The target is a DUF4164 domain-containing protein from Alphaproteobacteria.

Target sequence: MADPENQTLHVLRDIRTVIEALSRNVDQNQAETNRRFDDVTDRIEKIRKLAFGESVLGRYAAGEVEERLDAIEQRLSDLETRG

Starting minibinder sequence: DDDDDDDDETPEERKKRAKKLIKEDEEELEALAKGKPGIADISDALKALKKALKLIIKNSGGDAADEAKKLLKQAEKLEKRNNSILKAVSSASS

Folding the sequences together gives this model.
């Protein structure tokens, strides 16, 4: 038996290194997803302000914009709750 | 009112700008749904590492088995986090 515990510990060190690298990649992916979510949410608020708060888009144009905003908000809700 | 006249944007221009912003959000959601480089690769890597760690636990004792158990727990937690991201982007695209 040619020192199997030392070989195993060497493999485990390599595995630990890979897991640590993967953890950094997952952290980056989560941060990017959160940032993109925030960007979309911020843009929804700008659209609402444009369409309803400060804008002449008022009642006539608001229906189409509201329907599309509702669809976007539904997709964002799906991202937040279900993943 | 003079302040209203200083708002250089007509109702039609505001409608176009609002539609442009909506289109940008729709494109960002599509990019978010499609654009997780390496998320699937990370899932595959973690499955392979978990399989290797389980074999080490089965066939080893002492310090090696203890370390492998610690690493397996770390890999499982990381896999759950990565799967949540992967599931979120897959749901948005389907």
């Amino acid at each position: 038996m040619a020192d199997p515990e030392n070989q195993t510990l060497h493999v485990l060190r390599d595995i630990r290194t890979v897991i640590e690298a993967l953890s950094r990649n997952v952290d980056q992916n989560q941060a990017e997803t959160n940032r993109r979510f925030d960007d979309v949410t911020d843009r929804i608020e700008k659209i609402r302000k444009l369409a309803f708060g400060e804008s002449v888009l008022g009642r006539y144009a608001a229906g189409e914009v509201e329907e599309r905003l509702d669809a976007i908000e539904q997709r964002l809700s799906d991202l937040e709750t279900r993943g | 009112d003079d302040d209203d006249d200083d708002d250089d944007e007509t109702p039609e221009e505001r409608k176009k700008r609002a539609k442009k912003l909506i289109k940008e959000d729709e494109e960002e959601l599509e990019a978010l749904a499609k654009g997780k480089p390496g998320i699937a690769d990370i899932s595959d890597a973690l499955k392979a590492l978990k399989k290797a760690l389980k074999l080490i636990i089965k066939n080893s004792g002492g310090d090696a088995a203890d370390e492998a158990k610690k690493l397996l727990k770390q890999a499982e937690k990381l896999e759950k986090r990565n799967n949540s991201i992967l599931k979120a982007v897959s749901s948005a695209s389907s």

Every structure and binding effect here is computed, and would need an experiment to confirm it.

## Candidate 1

We begin with E28D/K87F in the binder, which outperforms the starting design in silico. E28, in the binder's helix 2, lies against target R36 and V40 and forms a salt bridge with R36. The shorter aspartate gives up that packing but pairs with both R36 and R43, despite sitting near the target's negatively charged D39. In helix 3, binder F87 keeps the lysine's contact with target G83 and adds R82.

Bridging the arginines may be what helps, though we cannot credit either substitution alone. Both go forward into the working design.

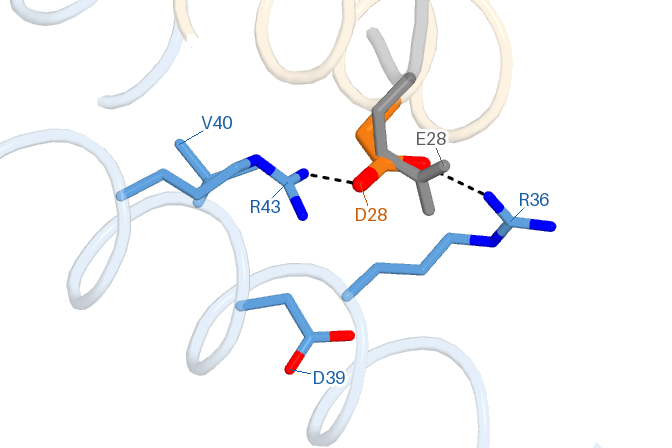
E28D beside target R36, D39, V40 and R43, with the old side chain in gray, the new one in orange and target residues in blue. In every panel, a dashed line is a polar contact in that particular model; the description keeps to bonds found in a majority of the models.

## Candidate 2

L53F/A64G scores far below the working design. Binder L53, in helix 2, rests on target I15, while A64, in helix 3, only grazes target T8, L9 and L12. After the change, the binder cannot be placed reliably, so we have no new contacts to read. The ring may crowd the site, or glycine may loosen the helix. We keep neither.

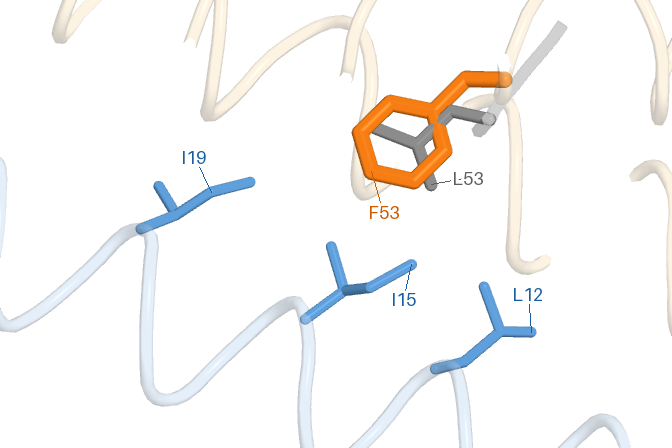
L53F, laid onto the working design's pose, near target L12, I15 and I19.

## Candidate 3

A18M/D28Q brings a large predicted loss. At binder position 18, methionine keeps alanine's contact with target L50 and reaches A51 and V65 as well. Further along helix 2, glutamine replaces the salt bridges to target R36 and R43 with a hydrogen bond to R43. Binder L21 also loses touch with that arginine. Perhaps the extra packing cannot repay the missing charge, although the methionine could itself be at fault.

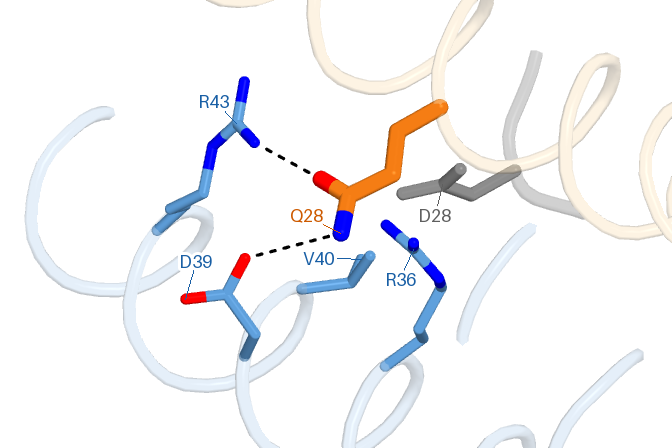
D28Q among target R36, D39, V40 and R43.

## Candidate 4

With K15V/L53V, the prediction is about level with the working design. Binder V15 keeps the lysine's contact with target L57 and adds A61, and binder V53 meets target I15 as leucine does. A smaller aliphatic side chain therefore seems acceptable at 53, at least in this pairing. Neither substitution is carried forward.

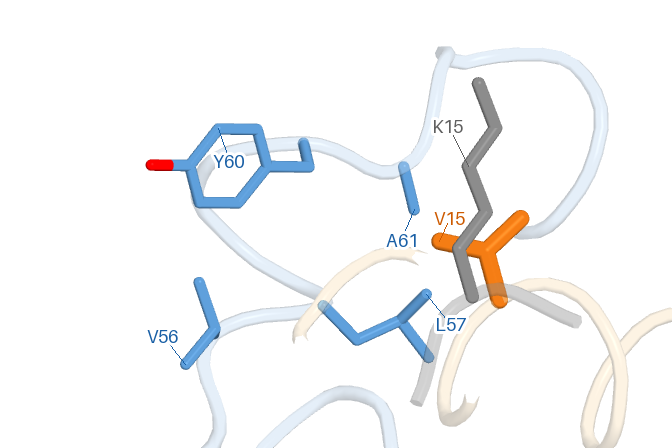
K15V alongside target V56, L57, Y60 and A61.

## Candidate 5

Next is L29M/A64V, which comes out far behind in the prediction. Binder L29 sits in helix 2 among target V40, I72, R75 and L76, a largely hydrophobic patch, whereas binder A64 makes only glancing contact. The candidate has no dependable placement. Flexible methionine may fill the patch less well, or β-branched valine may suit helix 3 poorly, and we cannot separate those possibilities.

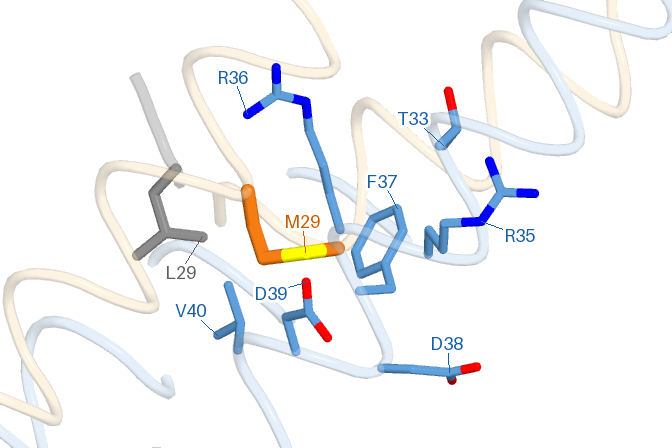
L29M, superimposed on the working design's pose, with target residues including R36, F37 and V40.

## Candidate 6

E67I, on its own, underperforms by a wide margin in silico. Binder E67, in helix 3, lies against target L12 and forms a salt bridge with R16. Isoleucine could offer the leucine a hydrophobic surface, but it has no charge for the arginine. The new complex is too uncertain to inspect, so the missing salt bridge remains a plausible cause only.

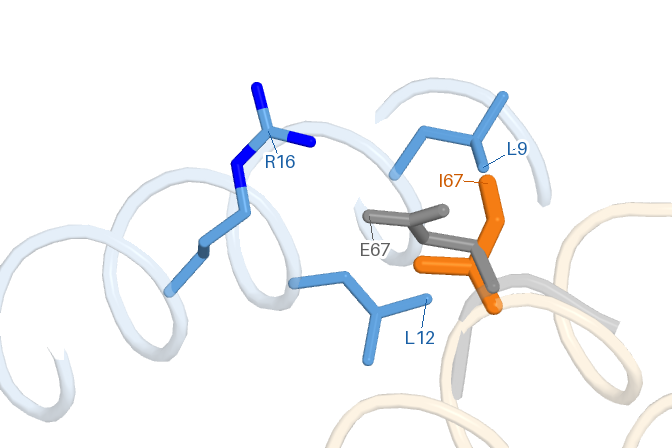
E67I near target L9, L12 and R16.

## Candidate 7

For T10L/D25Y, the predicted loss is large. Binder position 10 is in a loop and has no lasting target contact with either side chain. D25, in helix 2, touches target V40, R43 and I72 and pairs its charge with R43. Tyrosine keeps V40 and finds I44, but lets go of R43 and I72, and binder L21 loses R43 too. This suggests that the site favors a small acid over a ring, although the loop substitution may contribute.

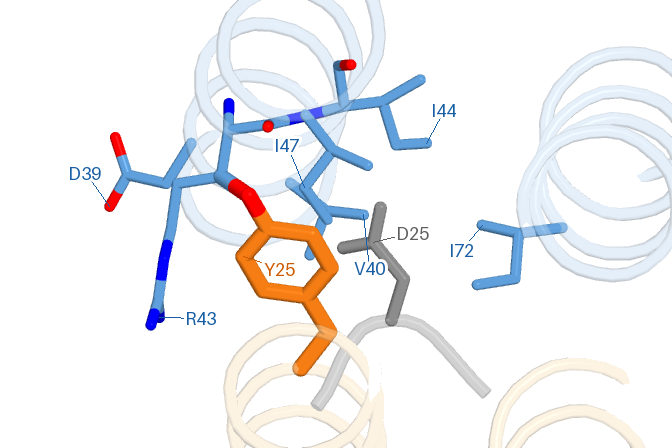
D25Y with target residues including V40, R43, I44 and I72.

## Candidate 8

L21W/L32A scores far below the working design. Both leucines belong to the binder's helix 2: L21 meets target R43 and I47, and L32 nestles among target T33, R36, F37 and L79. Tryptophan could be too bulky at the first site, and alanine could leave a gap at the second. No trustworthy arrangement emerges to tell us which matters.

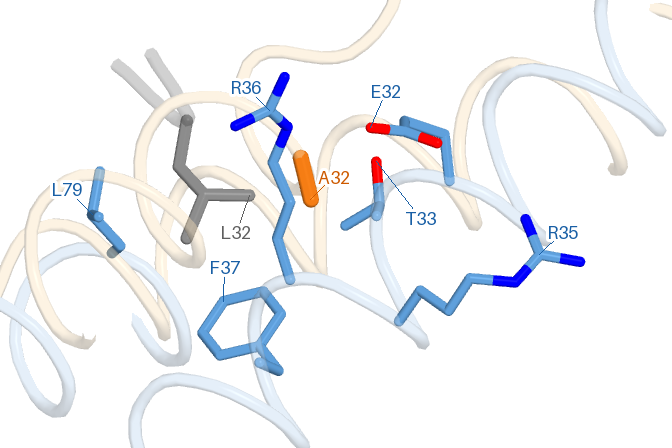
L32A, overlaid on the working design's pose, near target T33, R36, F37 and L79.

## Candidate 9

The single substitution N82K finishes far behind in the prediction. Binder N82, in helix 3, sits against target V26. Lysine would bring a longer, charged side chain to that hydrophobic neighbor, and burying a charge is costly. That is an inference from the old contact, since the candidate's position on the target is unresolved.

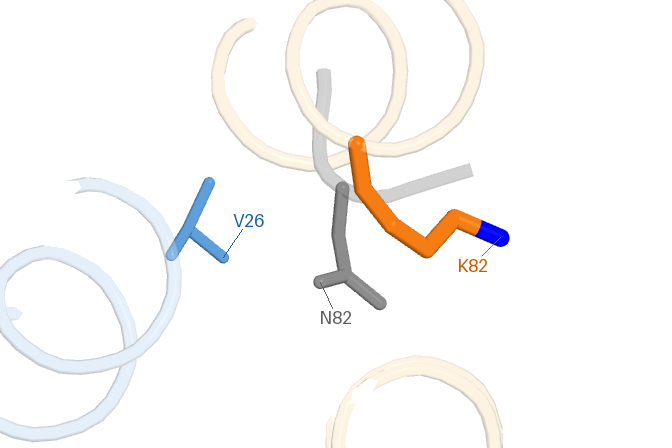
N82K next to target V26.

## Candidate 10

L32I makes essentially no predicted difference. The binder's isoleucine holds on to target T33, R36 and L79, but no longer reaches F37. Elsewhere, binder P11 parts from target V56, and binder R14 from target S55, with no evident overall cost. A hydrophobic side chain of the same size apparently serves here, and the working design stays with leucine.

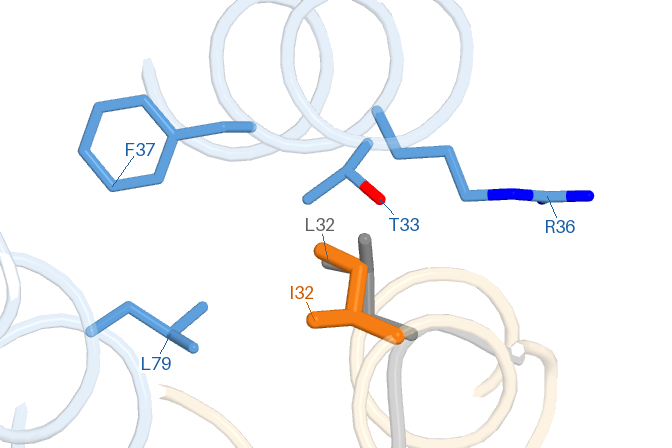
L32I among target T33, R36, F37 and L79.

## Candidate 11

With L49F, we see a large predicted loss. Binder L49, in helix 2, fits against target I15 and V18, and with phenylalanine there, no reliable complex is found. Both side chains are hydrophobic, so shape is the likelier problem: a broad, rigid ring may not fit where leucine does.

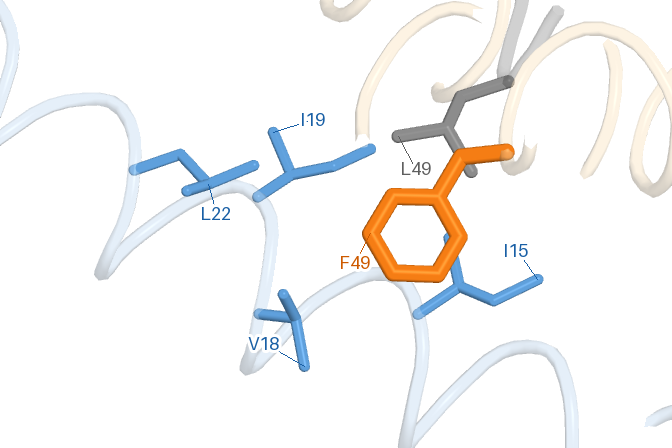
L49F facing target I15, V18, I19 and L22.

## Candidate 12

L32V/I85V underperforms heavily in silico. Each substitution takes a carbon from a binder side chain at the interface. L32 contacts target T33, R36, F37 and L79, while I85, from helix 3, contacts target N29, Q30 and T33. Trimming both may loosen the packing around T33, but the modelled arrangement is too doubtful to show it, and either could be responsible.

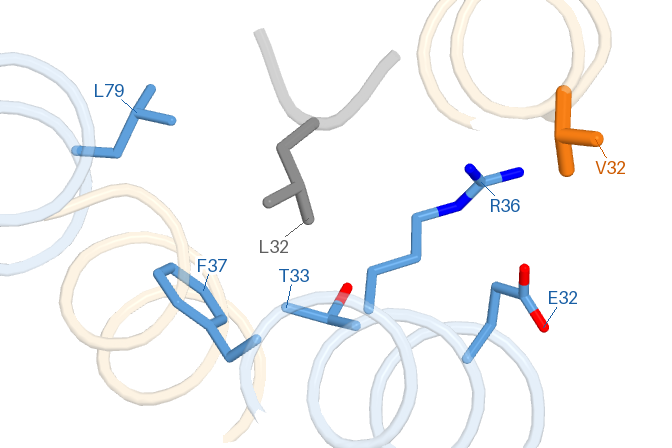
L32V, placed on the working design's pose, with target E32, T33, R36, F37 and L79.

## Candidate 13

L32A/L53F also lands far below the working design. Alanine would withdraw most of the binder's surface from target T33, R36, F37 and L79, and phenylalanine would add bulk at target I15. Again the binder has no well-defined placement. We have met both substitutions in other pairs with large predicted losses, which makes each suspect, but neither is tested alone.

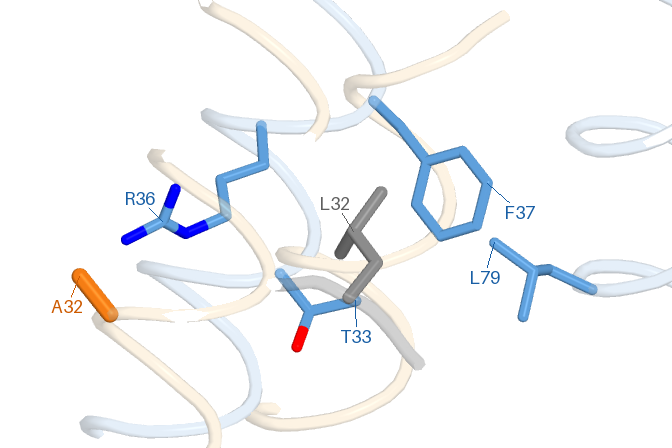
L32A, mapped onto the working design's pose, beside target T33, R36, F37 and L79.

## Candidate 14

E30W comes out far behind in the prediction. Binder E30, in helix 2, forms a salt bridge with target R75. Tryptophan removes the negative charge and introduces a large ring, and the resulting complex is uncertain. Either the lost pairing or the added bulk could account for this.

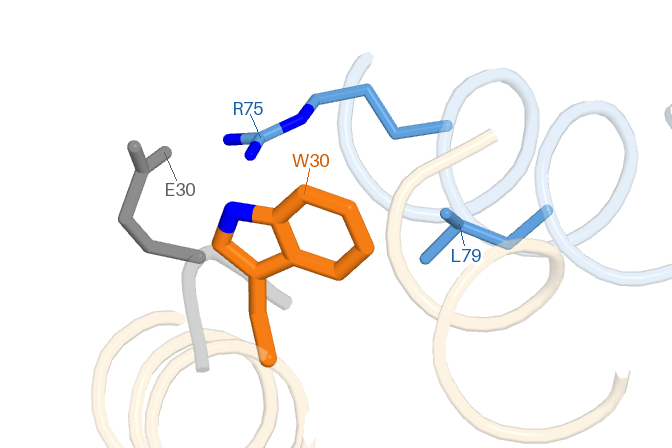
E30W, laid over the working design's pose, near target R75 and L79.

## Candidate 15

T10F/E24V scores below the working design. Binder position 10 again makes no persistent contact from its loop. E24, in helix 2, leans on target R43, and valine loses that contact. The binder also shifts on the target: its I56 picks up target T8, while its L21 comes away from R43. Weaker engagement of that arginine may be the cause, though the paired substitutions and the shift blur the picture.

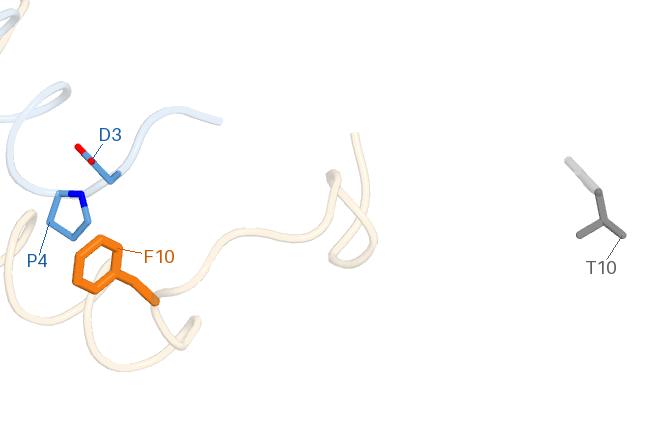
T10F, with the earlier binder laid onto the new pose, near target D3 and P4.

## Candidate 16

D25W alone produces a large predicted loss. It removes the binder's salt bridge to target R43 and puts the largest side chain where aspartate meets target V40, R43 and I72. The new contacts cannot be read with confidence. Together with the earlier tyrosine, this suggests that position 25 needs its charge, its small size, or both.

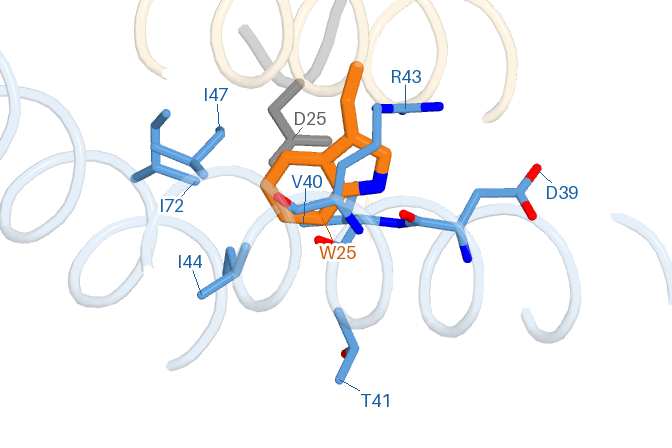
D25W, superimposed on the working design's pose, with target residues including V40, R43, I44 and I72.

## Candidate 17

In silico, E24K/E30H greatly underperforms the working design. Binder E24 rests against target R43, but lysine only brushes it. Likewise, the salt bridge from binder E30 to target R75 dwindles to a faint contact with histidine, and binder L21 again loses target R43. Both substitutions remove an acid facing an arginine, and lysine adds a like charge, so poorer charge matching is a reasonable reading.

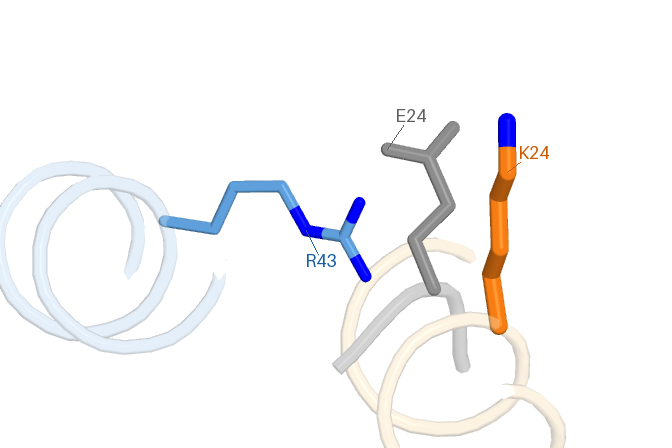
E24K beside target R43.

## Candidate 18

G35S comes out ahead in the prediction. Neither glycine nor serine at this helix 2 position holds a contact with the target, so the changes lie elsewhere. Binder E24 gains a backbone hydrogen bond with target R43, binder D28 settles against target R36, and binder I39 meets target N29. Meanwhile, binder P11, R14 and L32 lose target V56, S55 and L79, respectively.

Replacing flexible glycine may steady the helix, but no direct contact explains the gain. G35S joins E28D/K87F in the working design.

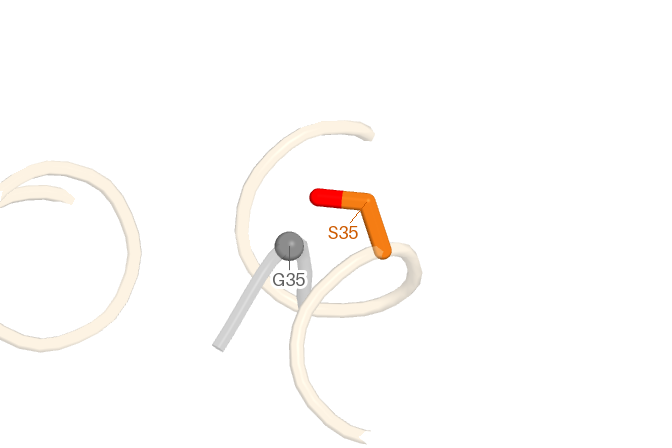
G35S, with no target residue close enough to be drawn.

## Candidate 19

A64P scores about even with the new working design. Alanine only skims target T8, L9 and L12, whereas proline lies against target E5 and L9. Elsewhere, binder F87 gains contact with target R82, binder E24 loses a salt bridge to target R43, and binder I85 leaves target T33. Proline often disrupts helices, but may be tolerated this near the start of helix 3. It is not carried forward.

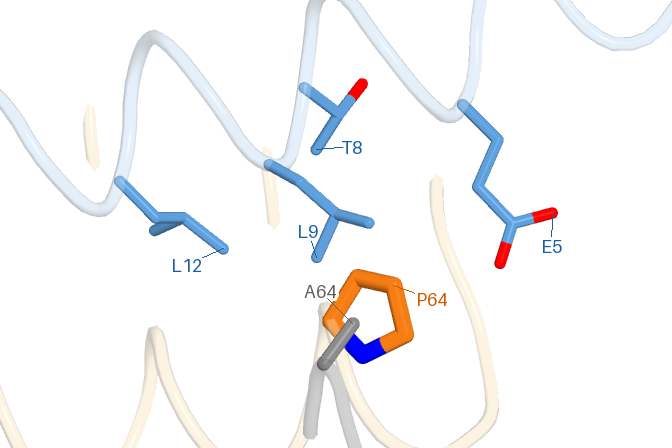
A64P near target E5, T8, L9 and L12.

## The final design

The best design overall carries E28D/G35S/K87F. It scores far above the starting design, and its interface is predicted with confidence.

Final sequence: DDDDDDDDETPEERKKRAKKLIKEDEEDLEALAKSKPGIADISDALKALKKALKLIIKNSGGDAADEAKKLLKQAEKLEKRNNSILFAVSSASS

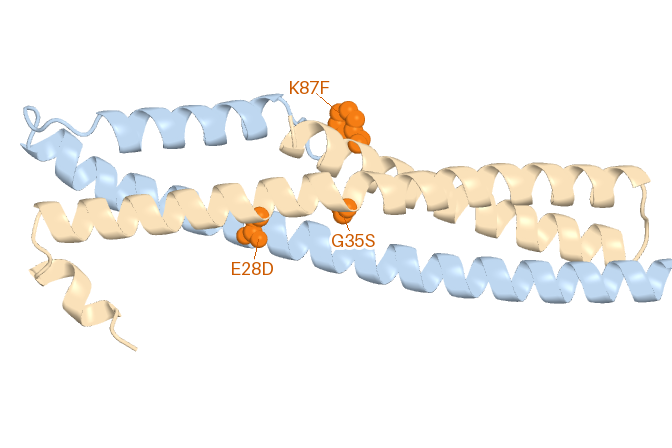
The whole final complex, with the target in pale blue, the binder in pale orange and the side chains that differ from the start as orange spheres.

## What this target wants from a binder

First, the predictions favor acidic side chains facing the target's arginines. Binder E24, D25 and D28 gather around target R43, with D28 also reaching R36, and binder E26 and E67 pair with target R68 and R16. Replacing binder D25, E30 or E67 alone with a hydrophobic residue brings a large predicted loss.

They also favor aliphatic side chains that fit the target's helices. Binder L21, I22, L29 and L32 cover the surface around target T33, F37, V40 and I47. Binder I42, L46, L49, L53, I56, L71 and L78 follow the stripe from target L12 to V26, with N82 and I85 continuing toward target T33. Isoleucine is tolerated at binder position 32, as is valine at 53 in the pair tested. Away from direct contact, serine is preferred to glycine at 35. Binder F87 has no steady contact in the final model, so its own value is uncertain.

Finally, the predictions argue against a bulky ring at binder position 25, 30 or 49, and against lysine at 82. With less certainty, because the evidence comes from pairs, they also discourage phenylalanine at 53, a smaller side chain at 32, and giving up the acid at 24 or 28.